# A minibinder against the ribosome association toxin RatA

The starting design is a 79-residue minibinder set against RatA from Spirochaetota. All structures and binding effects here are predicted by computer; none is measured in a laboratory.

Target: MGFRKPALYLLLWLALSAAVWAQAQPTDPDGDFVFHYGRVAGAVLEDLLRRGEMLAAVNDLLVDAASGERRLAGYAEFHAVYDVPATTFLAVVLDFGHYADFMPWIAQSRLVNGLDDPYYQTTYYAGINFFGLKLGYGTIGESRLDYLENGSVGLRSRLVESLDNNLYEHYVSWYVEPVLVAGRSMTYVRYFNRPGIRNPGPGMLTLARLFANGNTRGQVDSMAREASRRQRNAAID

Starting design: MARIDSMSERYEILDDDELLVVDVSVSSDGSERTLVLIDFPDSDIVYIAEKRDDGDLQLLAAMQASDLTEETILEVVSR

Modelled complex:
Amino acid sequence: MGFRKPALYLLLWLALSAAVWAQAQPTDPDGDFVFHYGRVAGAVLEDLLRRGEMLAAVNDLLVDAASGERRLAGYAEFHAVYDVPATTFLAVVLDFGHYADFMPWIAQSRLVNGLDDPYYQTTYYAGINFFGLKLGYGTIGESRLDYLENGSVGLRSRLVESLDNNLYEHYVSWYVEPVLVAGRSMTYVRYFNRPGIRNPGPGMLTLARLFANGNTRGQVDSMAREASRRQRNAAID
Amino acid sequence: MARIDSMSERYEILDDDELLVVDVSVSSDGSERTLVLIDFPDSDIVYIAEKRDDGDLQLLAAMQASDLTEETILEVVSR
């Protein structure tokens, strides 16, 4: 009687974990990329158009067994439908050099090596930059563009170097799929983000847990908002 | 155009951290927004977040506590 709810919850977790695992390409043996592509099974596009959904938001402290290093392990996943063409949304995702113009929490962004399909290298300073206060981390990352079935596209990204040694890993992926909703060409987006922070400061776990949902949604919505802005500007011209 | 309508403070304990939390109601362009200011003991940094309709907190800004005024709160809202 007393464990019926936890047992049901555990069974749901196992089923979801297996489905997500089967859809995502795990890291290769060299640990190059972790990414989650594909439309989540059971996604209801009309509901996701009304409001995107957090699929996961986990933040935990751990101690790395090999080094004894204290770490904050983060994991967030989100999906939504946006009333913009998938080609327009993808163009915004690939506009790495201008992320600081429209993404919250990106103070600087720069494309380091050529914008050549399918391989990119970028530099970001991610964090808060207000009133002369900068809280965040600088990174060099690399990304690979994957052309998938049915006009869908994936972008998988990994940390190459943590400029201030604050990260031990970082994986990001975008899955962008053209969909038809109520007769209109729209975009299904699946966003995955897995940051790993070294030696987290006081209160950092609490902050991560407080803001994981809102900040994840805010980042994906900011991409969509920029895509909508570009679509409107093109229509006026 | 934006104005602060009310402020109320409380203490909370989350993940073994003691927090001072200030709920701020703001009128902006005919709509009401709810902000949450978060202050940790022994820190001079205040975090300013917005509580969305779904209850999620979206971080808007962080600043030194000495910079926190009604004017700087309203500046954060107006972005």
């Amino acid at each position: 009687m007393g464990f019926r709810k936890p047992a049901l919850y555990l069974l749901l977790w196992l089923a979801l974990s297996a489905a997500v695992w089967a859809q995502a390409q795990p890291t290769d043996p060299d640990g190059d990329f972790v990414f989650h592509y594909g439309r989540v099974a059971g996604a209801v596009l009309e509901d996701l158009l009304r409001r995107g959904e957090m699929l996961a938001a986990v933040n935990d402290l751990l101690v790395d067994a090999a080094s004894g290093e204290r770490r904050l392990a983060g994991y967030a996943e989100f999906h939504a439908v946006y009333d913009v063409p998938a080609t327009t949304f993808l163009a915004v995702v690939l506009d790495f050099g201008h992320y600081a113009d429209f993404m919250p929490w990106i103070a600087q962004s720069r494309l380091v090596n050529g914008l050549d399909d399918p391989y990119y290298q970028t530099t970001y300073y991610a964090g808060i930059n207000f009133f002369g206060l900068k809280l965040g981390y600088g990174t060099i990352g690399e990304s690979r563009l994957d052309y998938l079935e049915n006009g869908s596209v994936g972008l998988r990204s990994r940390l190459v170097e943590s400029l201030d040694n604050n990260l031990y890993e970082h994986y990001v992926s975008w899955y962008v799929e053209p969909v038809l909703v109520a007769g209109r060409s729209m975009t299904y987006v699946r966003y995955f983000n897995r940051p790993g922070i070294r030696n987290p400061g006081p209160g950092m776990l609490t902050l991560a847990r407080l803001f994981a949902n809102g900040n994840t949604r805010g980042q994906v919505d900011s991409m969509a908002r920029e895509a909508s802005r570009r679509q409107r500007n093109a229509a006026i011209d | 155009m934006a104005r602060i309508d009310s402020m109320s403070e409380r203490y909370e304990i989350l993940d073994d951290d003691e927090l001072l939390v200030v709920d701020v109601s703001v009128s902006s362009d005919g709509s009401e927004r709810t902000l949450v200011l978060i202050d940790f003991p022994d820190s001079d940094i205040v975090y300013i977040a917005e509580k969305r309709d779904d209850g999620d907190l979206q971080l808007l800004a962080a600043m030194q506590a000495s910079d926190l005024t009604e004017e700087t709160i309203l500046e954060v809202v107006s972005r």

The binder's sheet and a neighbouring loop meet a target helix, with binder Phe40 and Tyr47 on target Leu207, and Ile38, Ala49, Leu57 and Leu59 around target Phe211. The binder's helix rests on target Phe130 and Phe131. Each candidate mutates the template, the best design so far. Residues numbered above 79 always belong to the target.

## D56E+L59G+Q64P

The D56E+L59G+Q64P variant, modelled with the target, is seemingly a weaker binder. Glu56 gains salt bridges to target Arg51 and Arg217, and Pro64 meets Leu133. Gly59 keeps its backbone hydrogen bond to Asn215 but has no side chain to cover Trp105 and Phe211, a loss that may outweigh the gains.

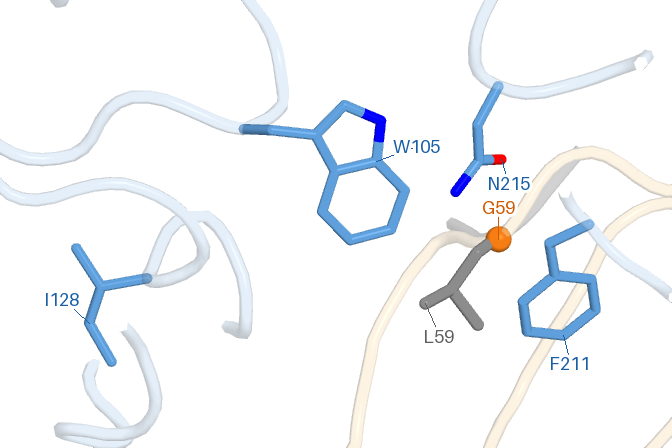
L59G beside target Trp105, Phe211 and Asn215, with the old side chain gray, the new orange and target residues blue. Throughout, dashed lines are the polar contacts of just the one model drawn; the description keeps to bonds found in a majority of the models.

## Q58M+L60Q+E75A

With Q58M+L60Q+E75A, this binder is predicted to grip the target better. In strand 5, Met58 extends from Gly214 to Gly218, while Gln60 gives up a faint touch on Trp105. Ala75 still meets Phe131, now without a charge beside the ring. These modest shifts single out no cause. All three mutations enter the template.

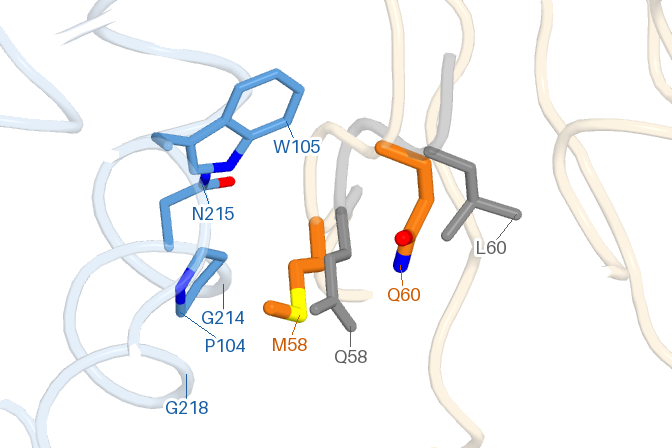
Q58M and L60Q with target Trp105, Gly214 and Gly218.

## A49F+A61L+D67E

Predicted affinity after A49F+A61L+D67E stands far below the template's, and no reliable complex emerges. Ala49 and Ala61 lie directly against Phe211 and Phe130 in the template, so larger side chains may not fit. Loop residue Asp67 only grazes Phe131.

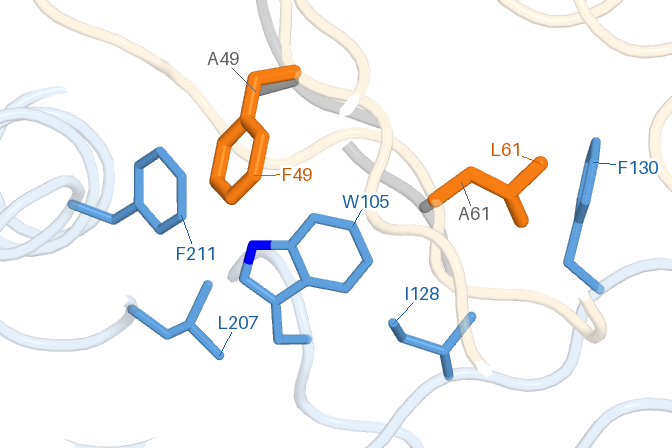
A61L and A49F with target Phe130 and Phe211.

## D17S+F40D+M58D

The modelled D17S+F40D+M58D variant appears to be a much weaker binder. Ser17 loses the hydrogen bond to Thr206, and Asp58 no longer reaches Gly218. Asp40 abandons the phenylalanine's packing on Gly203, Thr206 and Leu207, a largely nonpolar patch that probably suits a carboxylate poorly.

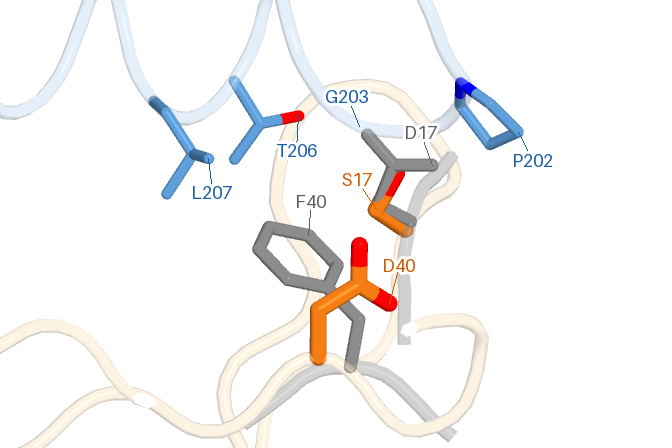
F40D and D17S with target Gly203, Thr206 and Leu207.

## F40M+L59E

With F40M+L59E, the predicted grip is worse. Met40 keeps Gly203 and Leu207 but misses Thr206. Glu59 adds hydrogen bonds to Trp105 and Asn215, yet stripping water from a charge beside Phe211 may cost more than they return.

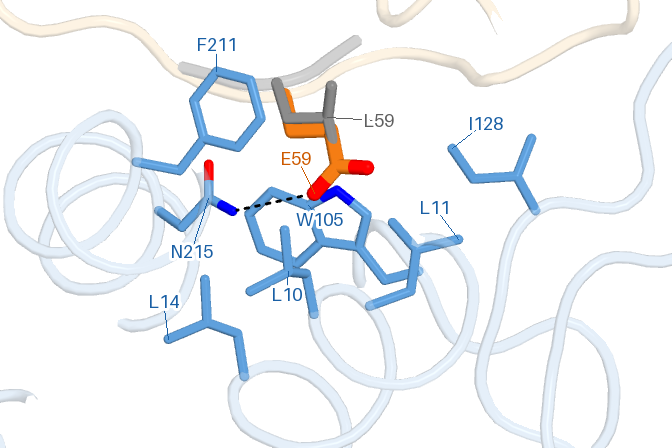
L59E with target Trp105, Phe211 and Asn215.

## D15I+F40L+D54H

Computed affinity after D15I+F40L+D54H falls far below the template's, with no dependable binding arrangement. The mutations remove the acids behind two salt bridges, Asp15 to Arg209 and Asp54 to target Arg51, along with the ring over Leu207. Their separate costs are unknown.

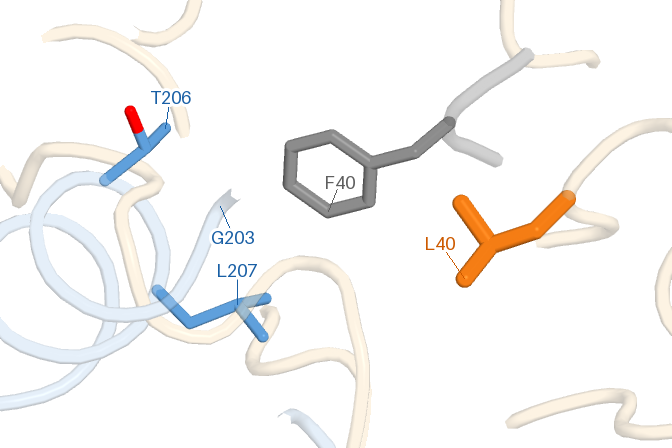
F40L laid onto the template's pose, with target Gly203, Thr206 and Leu207.

## D54Y+D56E+M58Q

The D54Y+D56E+M58Q variant is seemingly a stronger binder in the model. Tyr54 packs on target Arg51 without the former salt bridge, while Glu56, one carbon longer than aspartate, pairs with both that arginine and Arg217. The restored Gln58 hydrogen-bonds to the backbone of Gly214. This becomes the template. D56E also appeared alongside L59G and Q64P, which may have masked a benefit.

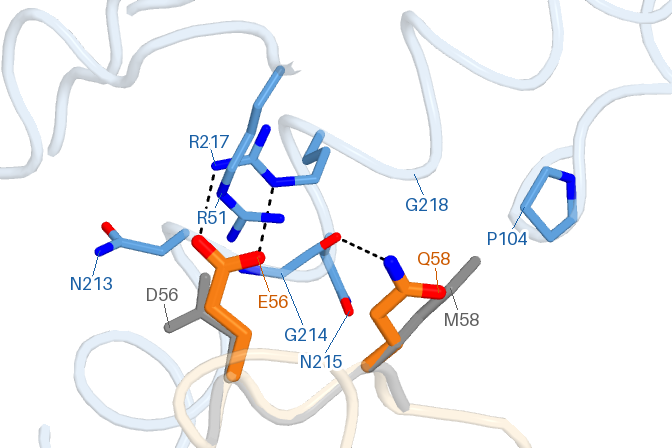
D56E and M58Q with target Arg51, Gly214 and Arg217.

## Q58N+A62W+V76W

With Q58N+A62W+V76W, this binder is expected to hold the target less well. Asn58 preserves the Gly214 hydrogen bond, and Trp62 adds packing on Trp105, Leu133 and Leu135. Trp76 stays on Phe130, but binder Ala75 and Arg79 lose Phe131 and Phe130 respectively. The added bulk may displace the binder's helix.

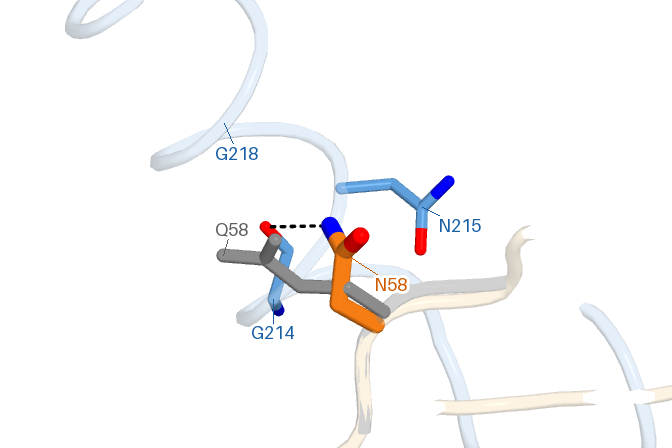
Q58N with target Gly214, Asn215 and Gly218.

## E56I+L57Y+L59M

Predicted affinity after E56I+L57Y+L59M is far below the template's, and the model cannot place the binder reliably. Ile56 cannot form the glutamate's salt bridges, and two leucines on Phe211 change shape at once. Any of these strand 5 changes could be responsible.

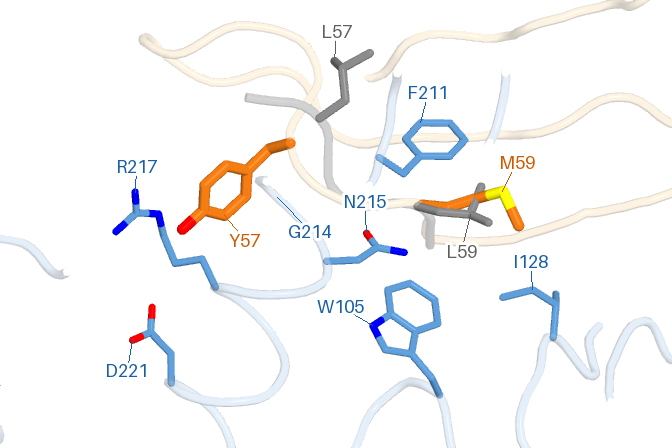
L59M and L57Y laid onto the template's pose, with target Trp105, Phe211 and Arg217.

## L14V+L57F+A62K

The modelled L14V+L57F+A62K variant looks a much weaker binder, again without a trustworthy complex. Val14 shortens a side chain lying on Thr206 and Leu210, and Lys62 brings charge near Ile128 and Leu133. A second ring at position 57 has now accompanied a large drop, hinting at limited room beside Phe211.

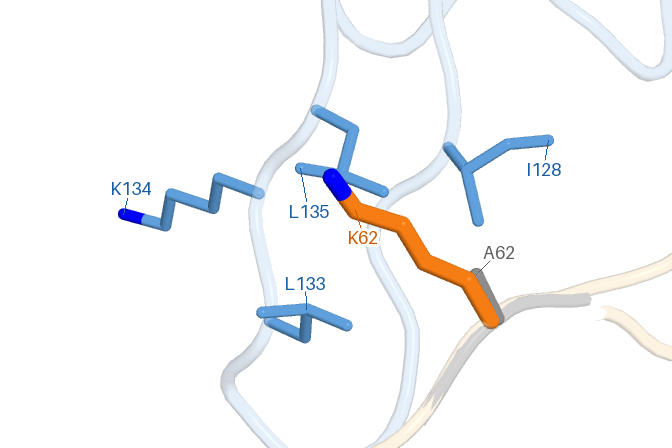
A62K laid onto the template's pose, with target Ile128, Leu133 and Leu135.

## L14E+R52N

With L14E+R52N, the predicted grip is about the same. Glu14 keeps the backbone hydrogen bond to Thr206 but loses Leu210. Asn52 grazes Arg217, replacing an arginine that had no steady contact. Nearby, Tyr54 gains Arg217 and Glu56 loses its bridge to target Arg51. Small effects may cancel, and the template stays.

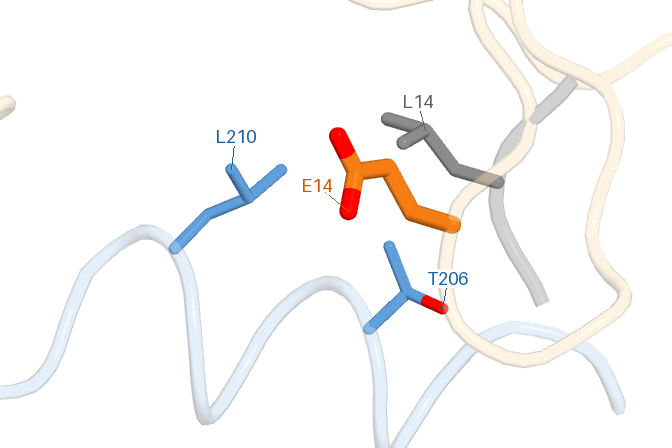
L14E with target Thr206 and Leu210.

## R52N+L59F

Computed affinity after R52N+L59F stands above the template's. Phe59 retains Trp105 and Phe211 and also reaches target Leu10 and Ile128, while its backbone hydrogen-bonds to Trp105 and Asn215. The shifts around Asn52 resemble those in the previous candidate, so fuller packing of this hydrophobic pocket is the likelier cause, though it is not isolated. Both mutations are carried forward.

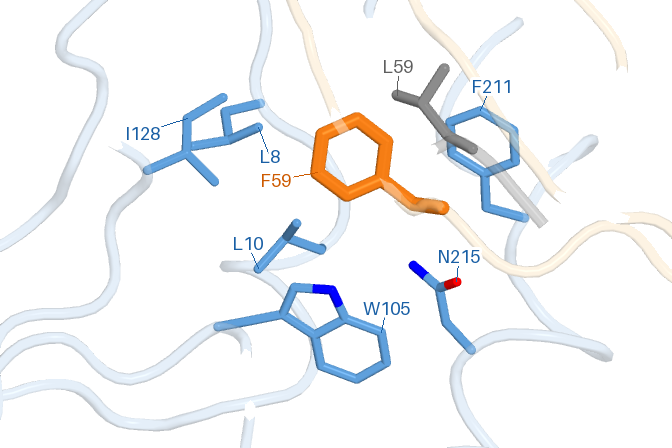
L59F with target Leu10, Trp105, Ile128 and Phe211.

## E56D+A61F

In the model, the E56D+A61F variant seems a much weaker binder. Asp56 keeps the Arg217 salt bridge. Phe61 adds Ile128, but binder Met63 and Val76 lose Phe130, and Gln58 loses its hydrogen bond. As with A61L, a larger residue here may crowd the interface.

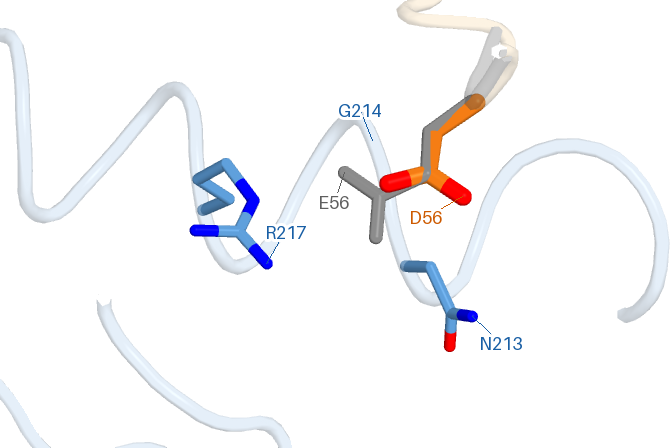
E56D with target Asn213, Gly214 and Arg217.

## D17S+E56L+F59L

With D17S+E56L+F59L, this binder is predicted to grip far worse. Ser17 loses Thr206, Leu56 packs on Arg217 but cannot pair with its charge, and Leu59 withdraws from target Leu10 and Ile128. All three losses plausibly contribute.

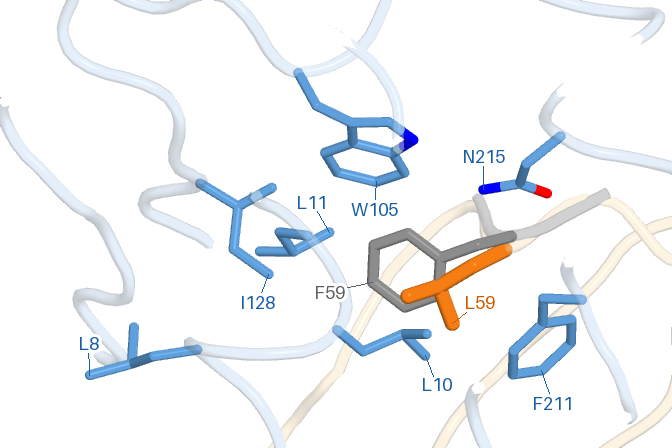
F59L with target Leu10, Trp105, Ile128 and Phe211.

## L19E+F40V+Y47W

Predicted affinity after L19E+F40V+Y47W lies far below the template's. Trp47 adds target Leu10, but Val40 retains only Leu207, and Glu19 drops faint contacts with Thr206 and Leu210. Binder Leu14 also loses Leu210 and its hydrogen bond to Thr206, suggesting that this edge of the sheet loosens.

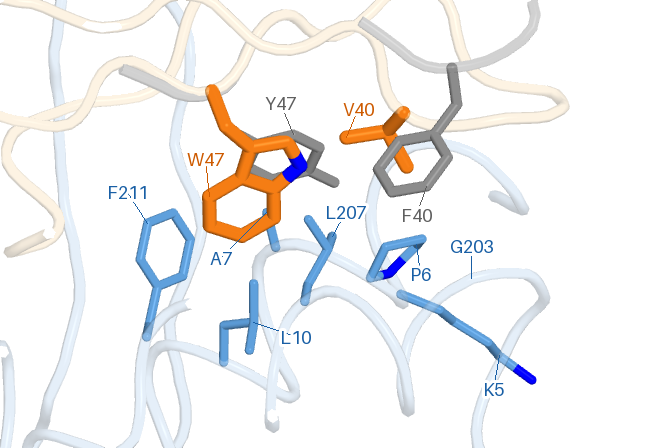
Y47W and F40V with target Leu10, Gly203 and Leu207.

## What the target wants

The best design is the R52N+L59F candidate, which differs from the start by R52N+D54Y+D56E+L59F+L60Q+E75A. It has a confidently modelled interface and is predicted to bind far better than the starting design.

Final design: MARIDSMSERYEILDDDELLVVDVSVSSDGSERTLVLIDFPDSDIVYIAEKNDYGELQFQAAMQASDLTEETILAVVSR

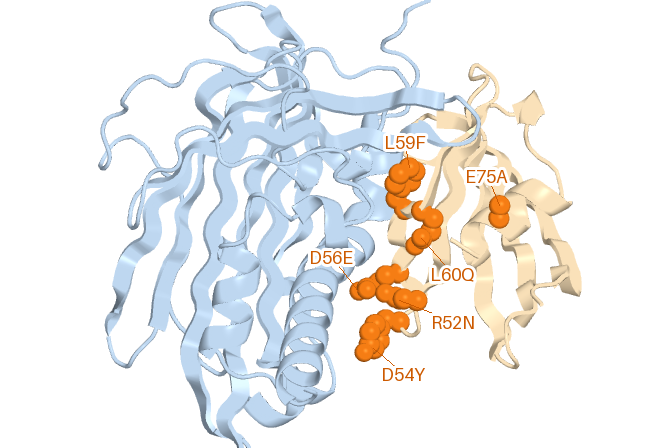
The final complex, with the target pale blue, the binder pale orange and side chains that differ from the start as orange spheres.

The predictions favor a hydrophobic centre, with binder Phe59 among target Leu10, Trp105, Ile128 and Phe211, supported by Ile38 and Leu57. They also favor Phe40 over Gly203, Thr206 and Leu207, since every candidate replacing it fares worse. At the rim, the preferred design pairs acids at 15 and 56 with Arg209 and Arg217, and hydrogen-bonds Asp17 to Thr206 and Gln58 to Gly214.

The predictions favor keeping positions 49 and 61 small, and binder Met63, Ala75 and Val76 seated on Phe130 and Phe131. They disfavor charge at 40 or 59, glycine at 59, and rings at 57. Because the mutations come in groups, each of these preferences is an inference.